The starting design was a 120-residue nanobody set against a SpoVG family protein from Melioribacter roseus. Binding is described here as computation predicted it, with no structure or outcome measured in an assay.

Target: MKILRMSKVQSGGKTVAFFDIQTDDGIVIKGFRLVNGANGLFLSAPNEKGKDGKFYETVILPKEMKKELEKKAVDEYNR

Starting nanobody: EVQLVESGGGLVQPGGSLRLSCTTSTSDFDFYGMGWYRQAPGKQRELVASIARYQPPKYADSMKGRFTISRDNARNTVFLEMNNLTTEDTAVYYCNAGEYTAAEGELSYWGQGTQVTVSS

The two are predicted to dock like this:
Amino acid sequence: MKILRMSKVQSGGKTVAFFDIQTDDGIVIKGFRLVNGANGLFLSAPNEKGKDGKFYETVILPKEMKKELEKKAVDEYNR
Amino acid sequence: EVQLVESGGGLVQPGGSLRLSCTTSTSDFDFYGMGWYRQAPGKQRELVASIARYQPPKYADSMKGRFTISRDNARNTVFLEMNNLTTEDTAVYYCNAGEYTAAEGELSYWGQGTQVTVSS
């Protein structure tokens, strides 16, 4: 799994970057974000608003994969 | 629900040291960003130090070189080592655990706080 590109955001909102990934088997998944939280940067997976008004992740990563991806994204952001 | 319990506060003389501990109840401890905050009488709560998973610690500028945050994921514990304390460090110190969800955005969980008093 690798970061394809990262677009850093300068608008002053909590989202500091957008990025896309490519899985080891070649699938490209778009719409990942890094969010600047009070205690550091957090991964935000792609999501959409459901009919009930709540947001739901459209890509659900296993917990260990989510940790690995967050580390890679933070490293890329700080490069 | 994350429960946070701070300990290690107390009365210390200027120039002294304290080590604060915060133990959490979550099975997913290494998934949270952790932070220490403080609130002195009549002031707003302020960040002292934070340590997100897999990121270097961050410190408020006024803590330069005197405070060290660390985390022990195996023990579900975050620490704040405070050295060379002054009366300006007198405050209630709070542990914070942070997460991000699609539905709620950023969520924070706070402990009850531990009093640190620096006085001769």

Residues are numbered sequentially along each chain, not by an antibody scheme. The binder's CDR1 and CDR2 met a lysine-rich target helix, while CDR3 lay across strands bearing Val35, Phe42 and Phe55. The target's loop residue Asn39 sat among the binder's Gly33, Tyr37, Ser50 and Asn96. Each trial swapped binder residues in the template, the best design so far.

## Trial 1: Gly98 and Leu107

Gly98→Ala and Leu107→Ile altered CDR3, where Gly98 grazed the target's Asn39 and Phe42 and Leu107 had no lasting contact. The variant likely ranked alongside the template, which was kept. Despite shifts elsewhere, neither new side chain engaged the target further.

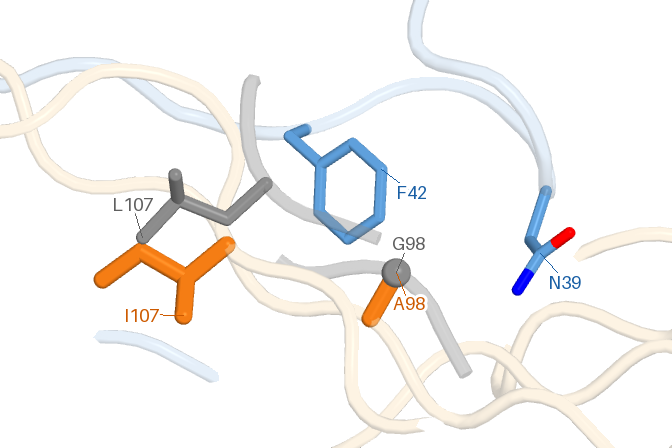
Gly98→Ala and Leu107→Ile near target Asn39 and Phe42, with old side chains gray, new ones orange and target residues blue. These views use one predicted model apiece and draw its polar contacts as dashes; the description keeps to bonds found in a majority of the models.

## Trial 2: Asn96 and Glu106

Asn96→Gly and Glu106→Leu changed two polar CDR3 residues. Asn96 hydrogen-bonded to the target's Asn39; Glu106 paired with its Lys14, lay against Gly37 and Ala38, and bonded to the Ala38 backbone. Predicted binding seemed far weaker than the template's. No reliable pose emerged, plausibly because neither replacement side chain could form those bonds.

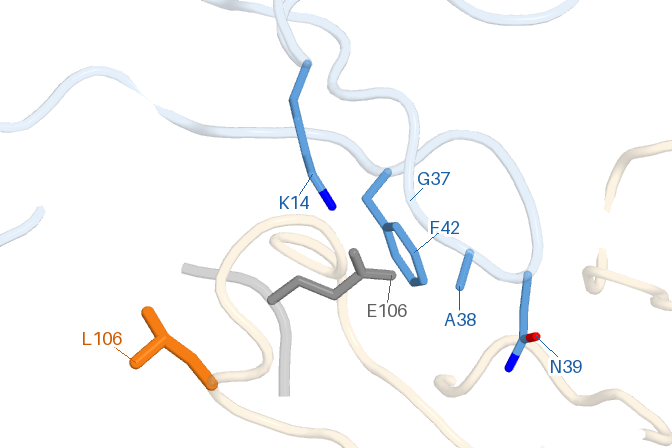
Glu106→Leu, overlaid on the earlier pose, near target Lys14, Gly37 and Ala38.

## Trial 3: Arg53 and Pro56

Arg53→Thr and Pro56→Ser altered CDR2. Arg53 formed a salt bridge with the target's Glu70, while Pro56 had no regular partner. In simulations the variant was predicted to bind more favorably, and it became the template. Neither new residue held a contact, so the gain was unexplained, but the salt bridge was evidently dispensable.

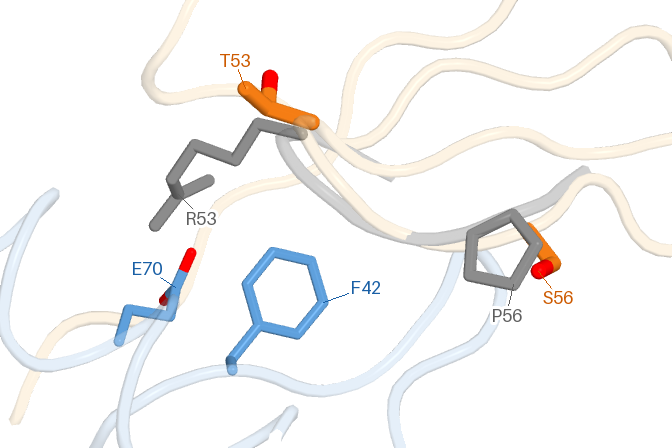
Arg53→Thr and Pro56→Ser with target Phe42 and Glu70.

## Trial 4: Asn96 and Tyr100

Asn96→Tyr was paired with Tyr100→Asn. Asn96 bonded to the target's Asn39, and the Tyr100 ring rested on its Val35, Phe42 and Ser44. Predicted binding suffered severely, and the pose became uncertain. Tyrosine may have crowded Asn39, while asparagine offered little to a largely hydrophobic patch.

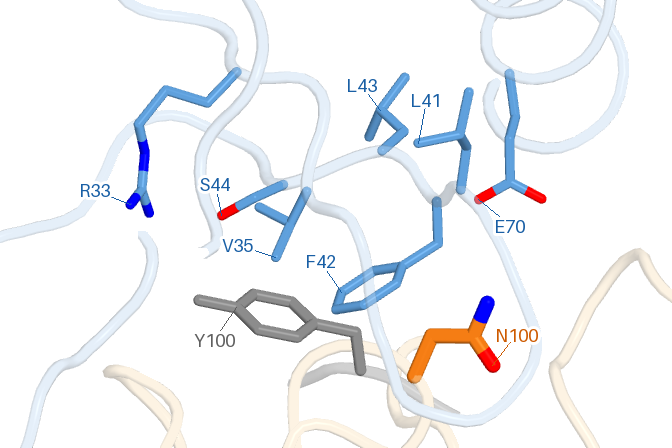
Tyr100→Asn beside target Val35, Phe42 and Ser44.

## Trial 5: Gln55 and Asn96

Gln55→Met accompanied Asn96→Arg. In CDR2, Gln55 touched the target's Leu41 and Val74 and bonded to the Leu41 backbone; Asn96 held its Asn39. The variant likely ranked far below the template. It had no dependable pose, perhaps because methionine lacked the amide and arginine was too long.

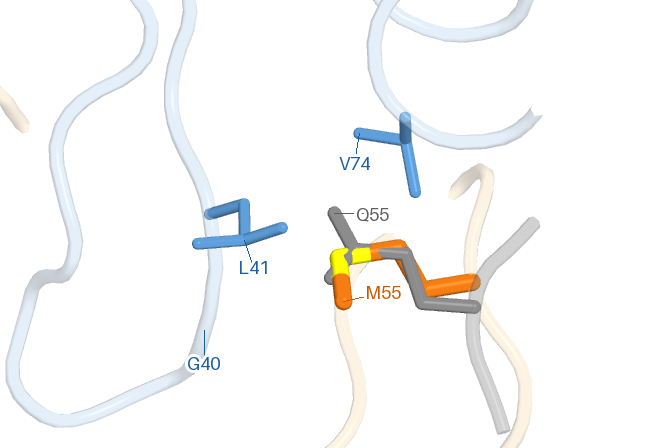
Gln55→Met near target Gly40, Leu41 and Val74.

## Trial 6: Gly98 and Ala102

Gly98→Ala returned with Ala102→Pro in CDR3. Gly98 brushed the target's Asn39 and Phe42, and Ala102 leaned on its Asn47. The modelled variant seemed to bind more strongly and became the template. Pro102 reached the target's Asn47, Phe55 and Glu57, and the binder's Glu106 gained contact with target Phe42. Since Ala98 still only grazed, proline's added surface and rigidity were the likelier cause, though it was not tested alone.

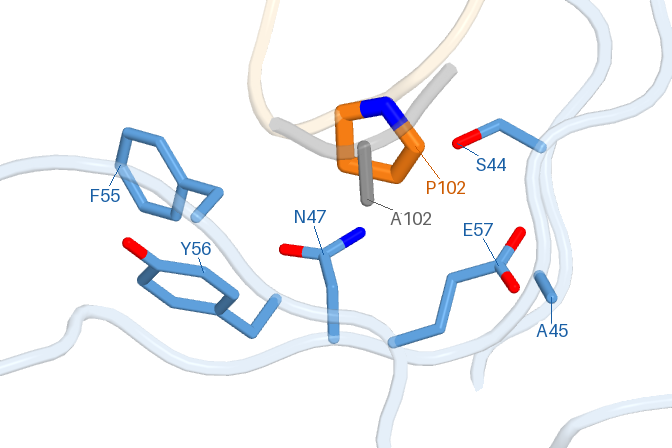
Ala102→Pro beside target Asn47, Phe55 and Glu57.

## Trial 7: Ala97 and Tyr100

Ala97→Gly came with Tyr100→Asp. In CDR3, Ala97 skimmed the target's Asn39, while Tyr100 covered its Val35, Phe42 and Ser44. In simulations of the complex, the variant was predicted to bind less favorably than the template. Asp100 retained only Phe42, and the binder's Pro102 left target Asn47. A short, charged side chain probably covered the patch poorly, and glycine may have loosened the loop.

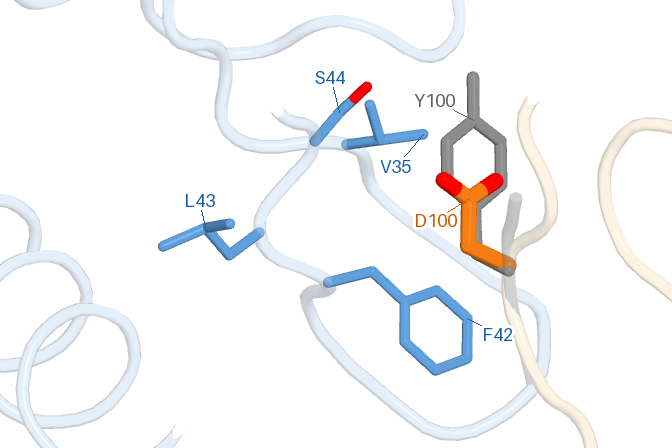
Tyr100→Asp beside target Val35, Phe42 and Ser44.

## Trial 8: Ala103

Ala103→Leu enlarged a CDR3 residue whose backbone hydrogen-bonded to that of the target's Phe55. Predicted binding suffered. Leucine kept the bond and added contact with the target's Lys54 and Tyr56, but the binder's Glu106 slipped off target Phe42. The extra bulk may have displaced the loop.

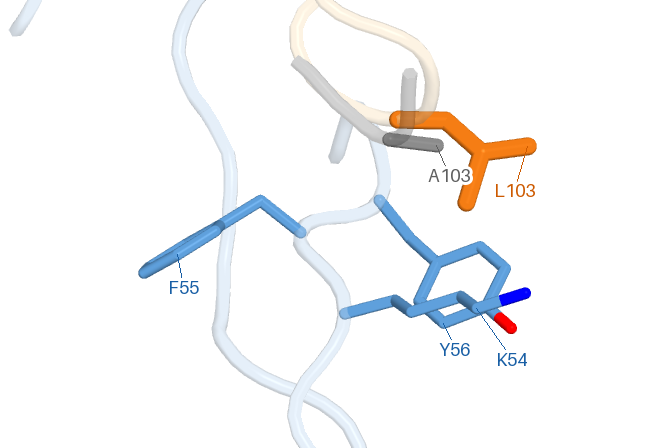
Ala103→Leu beside target Lys54, Phe55 and Tyr56.

## Trial 9: Gly35 and Pro102

Gly35→Glu in CDR1 joined Pro102→Glu. Gly35 lightly touched the target's Asn39, and Pro102 sat against its Asn47, Phe55 and Glu57. The variant likely ranked far below the template. No convincing pose was found. Glu35 may have lacked room, and Glu102 may have been repelled by the target's Glu57.

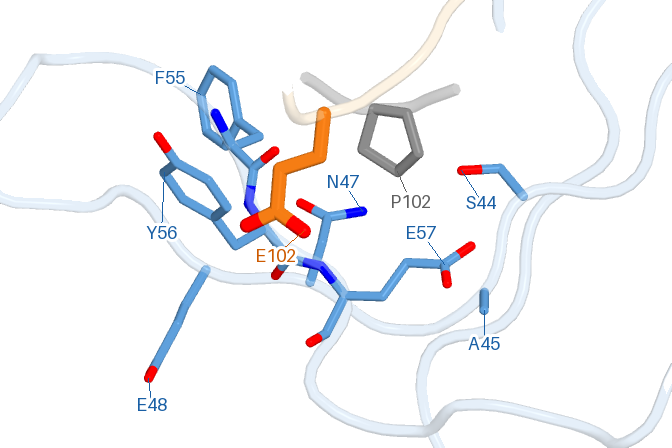
Pro102→Glu, overlaid on the earlier pose, near target Asn47, Phe55 and Glu57.

## Trial 10: Asn96 and Tyr100

Asn96→Asp and Tyr100→Glu put acids at the residues contacting the target's Asn39 and its Val35–Phe42 patch, respectively. Predicted binding seemed far weaker than the template's, and the pose was unresolved. Aspartate matched asparagine's size but lacked its hydrogen-bond donor, and burying either charge was probably costly.

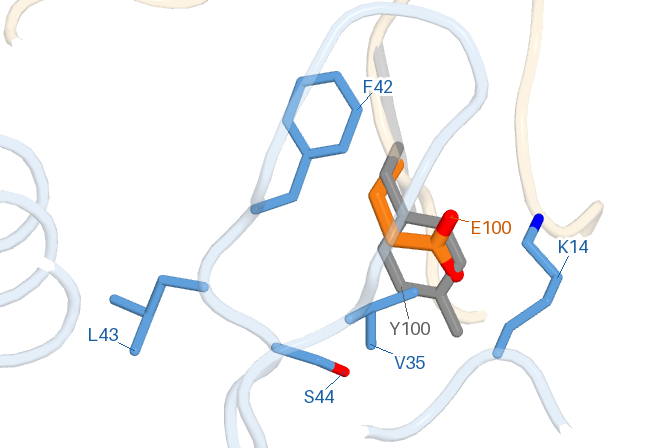
Tyr100→Glu beside target Val35, Phe42 and Ser44.

## Trial 11: Pro57

Pro57→Thr changed a CDR2 residue with no persistent target contact. The variant's computed binding was more favorable, and it became the template. Thr57 made no contact either, but its neighbors rearranged. The binder's Thr53 bonded to target Glu70, and its Tyr54 took over from Gln55, packing against target Leu41 and Val74 and bonding to the Leu41 backbone. Removing proline's constraint probably let the loop resettle.

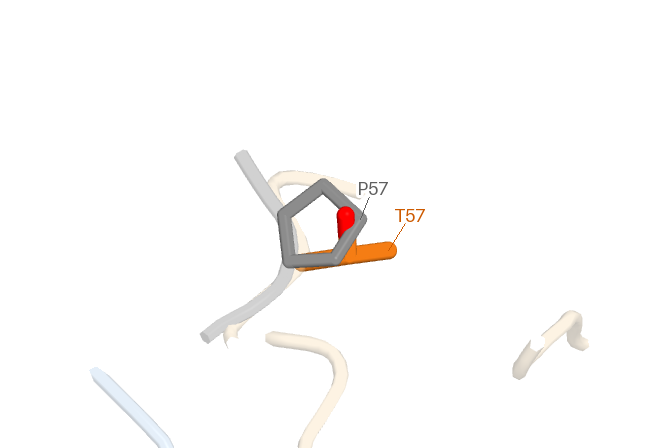
Pro57→Thr, with no target residue close enough to draw.

## Trial 12: Gln55

Gln55→Gly removed a side chain that no longer engaged the target. Predicted binding was essentially unaffected, and the template stayed. Glycine also made no contact, consistent with the binder's Tyr54 having taken over.

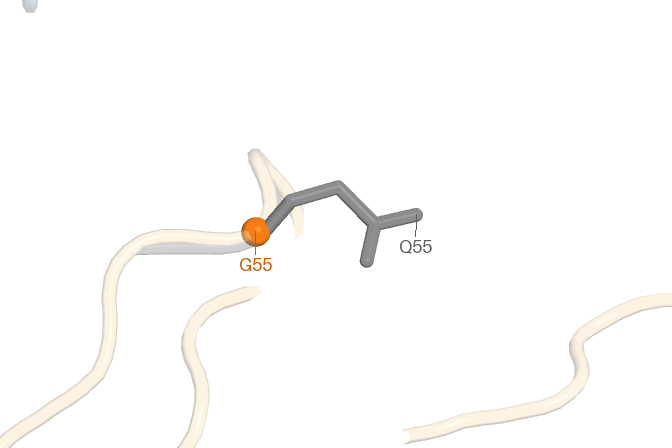
Gln55→Gly, with no target residue near enough to show.

## Trial 13: Asp30 and Tyr54

Asp30→Glu in CDR1 came with Tyr54→Val. Asp30 paired with the target's Lys67, and Tyr54 held its Leu41 and Val74. The variant likely ranked alongside the template, which was retained. Glu30 kept the salt bridge but approached the target's like-charged Glu64. Val54 gave up Leu41 and lay against the target's Glu70, Lys71 and Val74. Gains and losses may have cancelled.

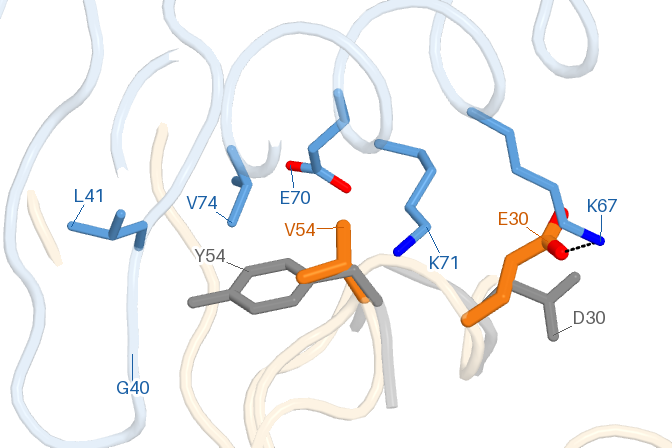
Tyr54→Val and Asp30→Glu near target Leu41, Lys67, Glu70, Lys71 and Val74.

## Trial 14: Ser50 and Asn96

Ser50→Asp in CDR2 accompanied Asn96→Tyr. Ser50 rested against the target's Asn39, and Asn96 hydrogen-bonded to it. Predicted binding seemed far weaker than the template's. No trustworthy pose resulted, suggesting that the pocket could not take the added charge, the added bulk, or both.

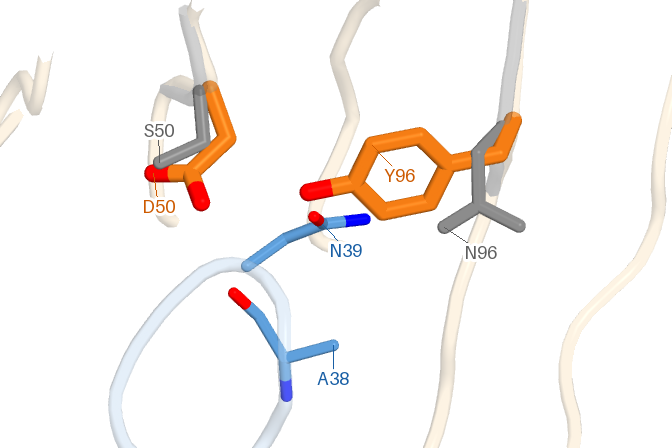
Ser50→Asp and Asn96→Tyr, overlaid on the earlier pose, near target Ala38 and Asn39.

## Trial 15: Ala98 and Glu104

Ala98→Asn and Glu104→Thr altered CDR3, where Ala98 grazed the target's Asn39 and Phe42 and Glu104 brushed its Lys54. Simulations predicted more favorable binding for the variant, which became the template. Asn98 packed against both neighbors and hydrogen-bonded to Asn39, while Thr104 had no stable contact. The new amide pairing was a plausible cause, though the swaps were not separated.

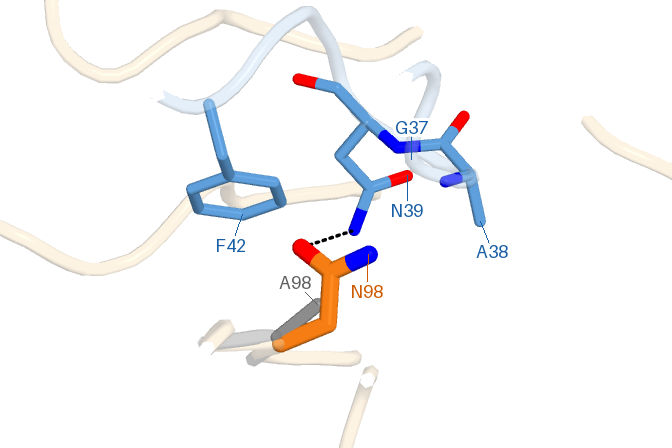
Ala98→Asn beside target Asn39 and Phe42.

## Trial 16: Met34 and Ala103

Met34→Thr in CDR1 joined Ala103→Pro. Met34 just reached the target's Asn39, and Ala103 shared a backbone bond with its Phe55. Predicted binding suffered severely. Proline, which has no backbone NH, touched the target's Lys54 and Tyr56 but lost that bond. The binder's Gly33 also lost its bond to target Asn39, and Pro102 left target Asn47, so both loops may have been disturbed.

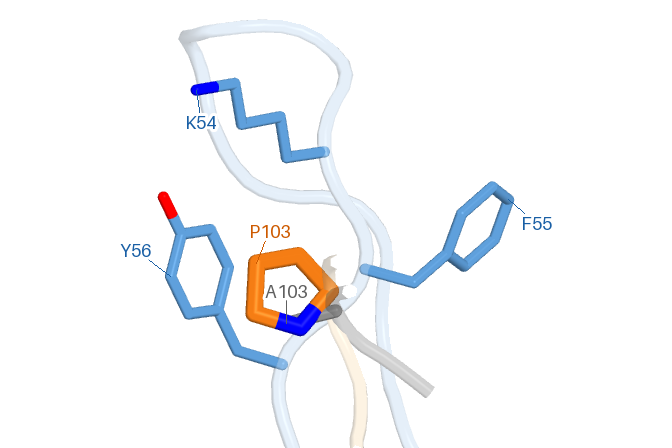
Ala103→Pro beside target Lys54, Phe55 and Tyr56.

## Trial 17: Asp28

Asp28→Tyr replaced a CDR1 residue salt-bridged to the target's Lys63. The variant likely ranked below the template. Tyrosine found no lasting partner, so the lost charge pair probably explained the decline.

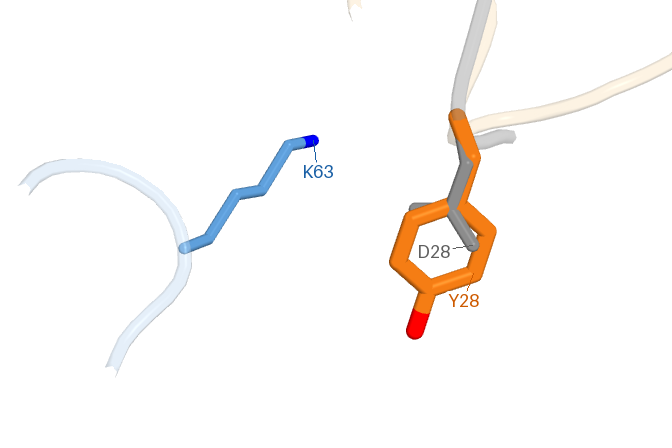
Asp28→Tyr near target Lys63.

## The final design

The best design came from trial 15 and carried Arg53→Thr, Pro56→Ser, Pro57→Thr, Gly98→Asn (by way of alanine), Ala102→Pro and Glu104→Thr. It was predicted to bind far better than the start, with a confidently modelled interface.

Final nanobody: EVQLVESGGGLVQPGGSLRLSCTTSTSDFDFYGMGWYRQAPGKQRELVASIATYQSTKYADSMKGRFTISRDNARNTVFLEMNNLTTEDTAVYYCNANEYTPATGELSYWGQGTQVTVSS

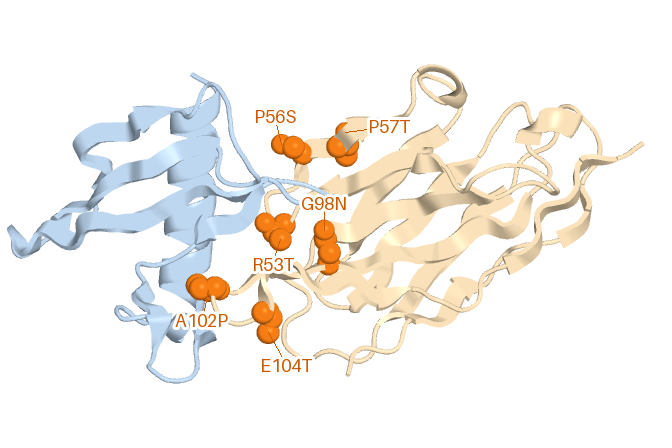
The final complex, with the target pale blue, the binder pale orange and side chains that differ from the start as orange spheres.

The predictions favored a compact, uncharged, polar pocket around the target's Asn39, built from the binder's Gly33 backbone, Tyr37, Ser50, Asn96 and Asn98. Every variant replacing Asn96 lost a reliable pose, although each carried a second swap. Elsewhere in CDR3, the predictions favored an aromatic ring at 100 over the target's Val35 and Phe42, proline at 102, and a small residue at 103 able to bond to the target's Phe55 backbone.

The preferred design also kept acids at binder positions 28, 30 and 106, facing the target's Lys63, Lys67 and Lys14. In CDR2, threonine was favored over proline at 57, with Thr53 and Tyr54 reaching the target's Glu70 and Leu41, while positions 54 and 55 tolerated the swaps tried on that arrangement. The predictions argued against charge or large side chains around the target's Asn39, acids at binder positions 100 and 102, and leucine or proline at 103, though most of these were tested only in pairs.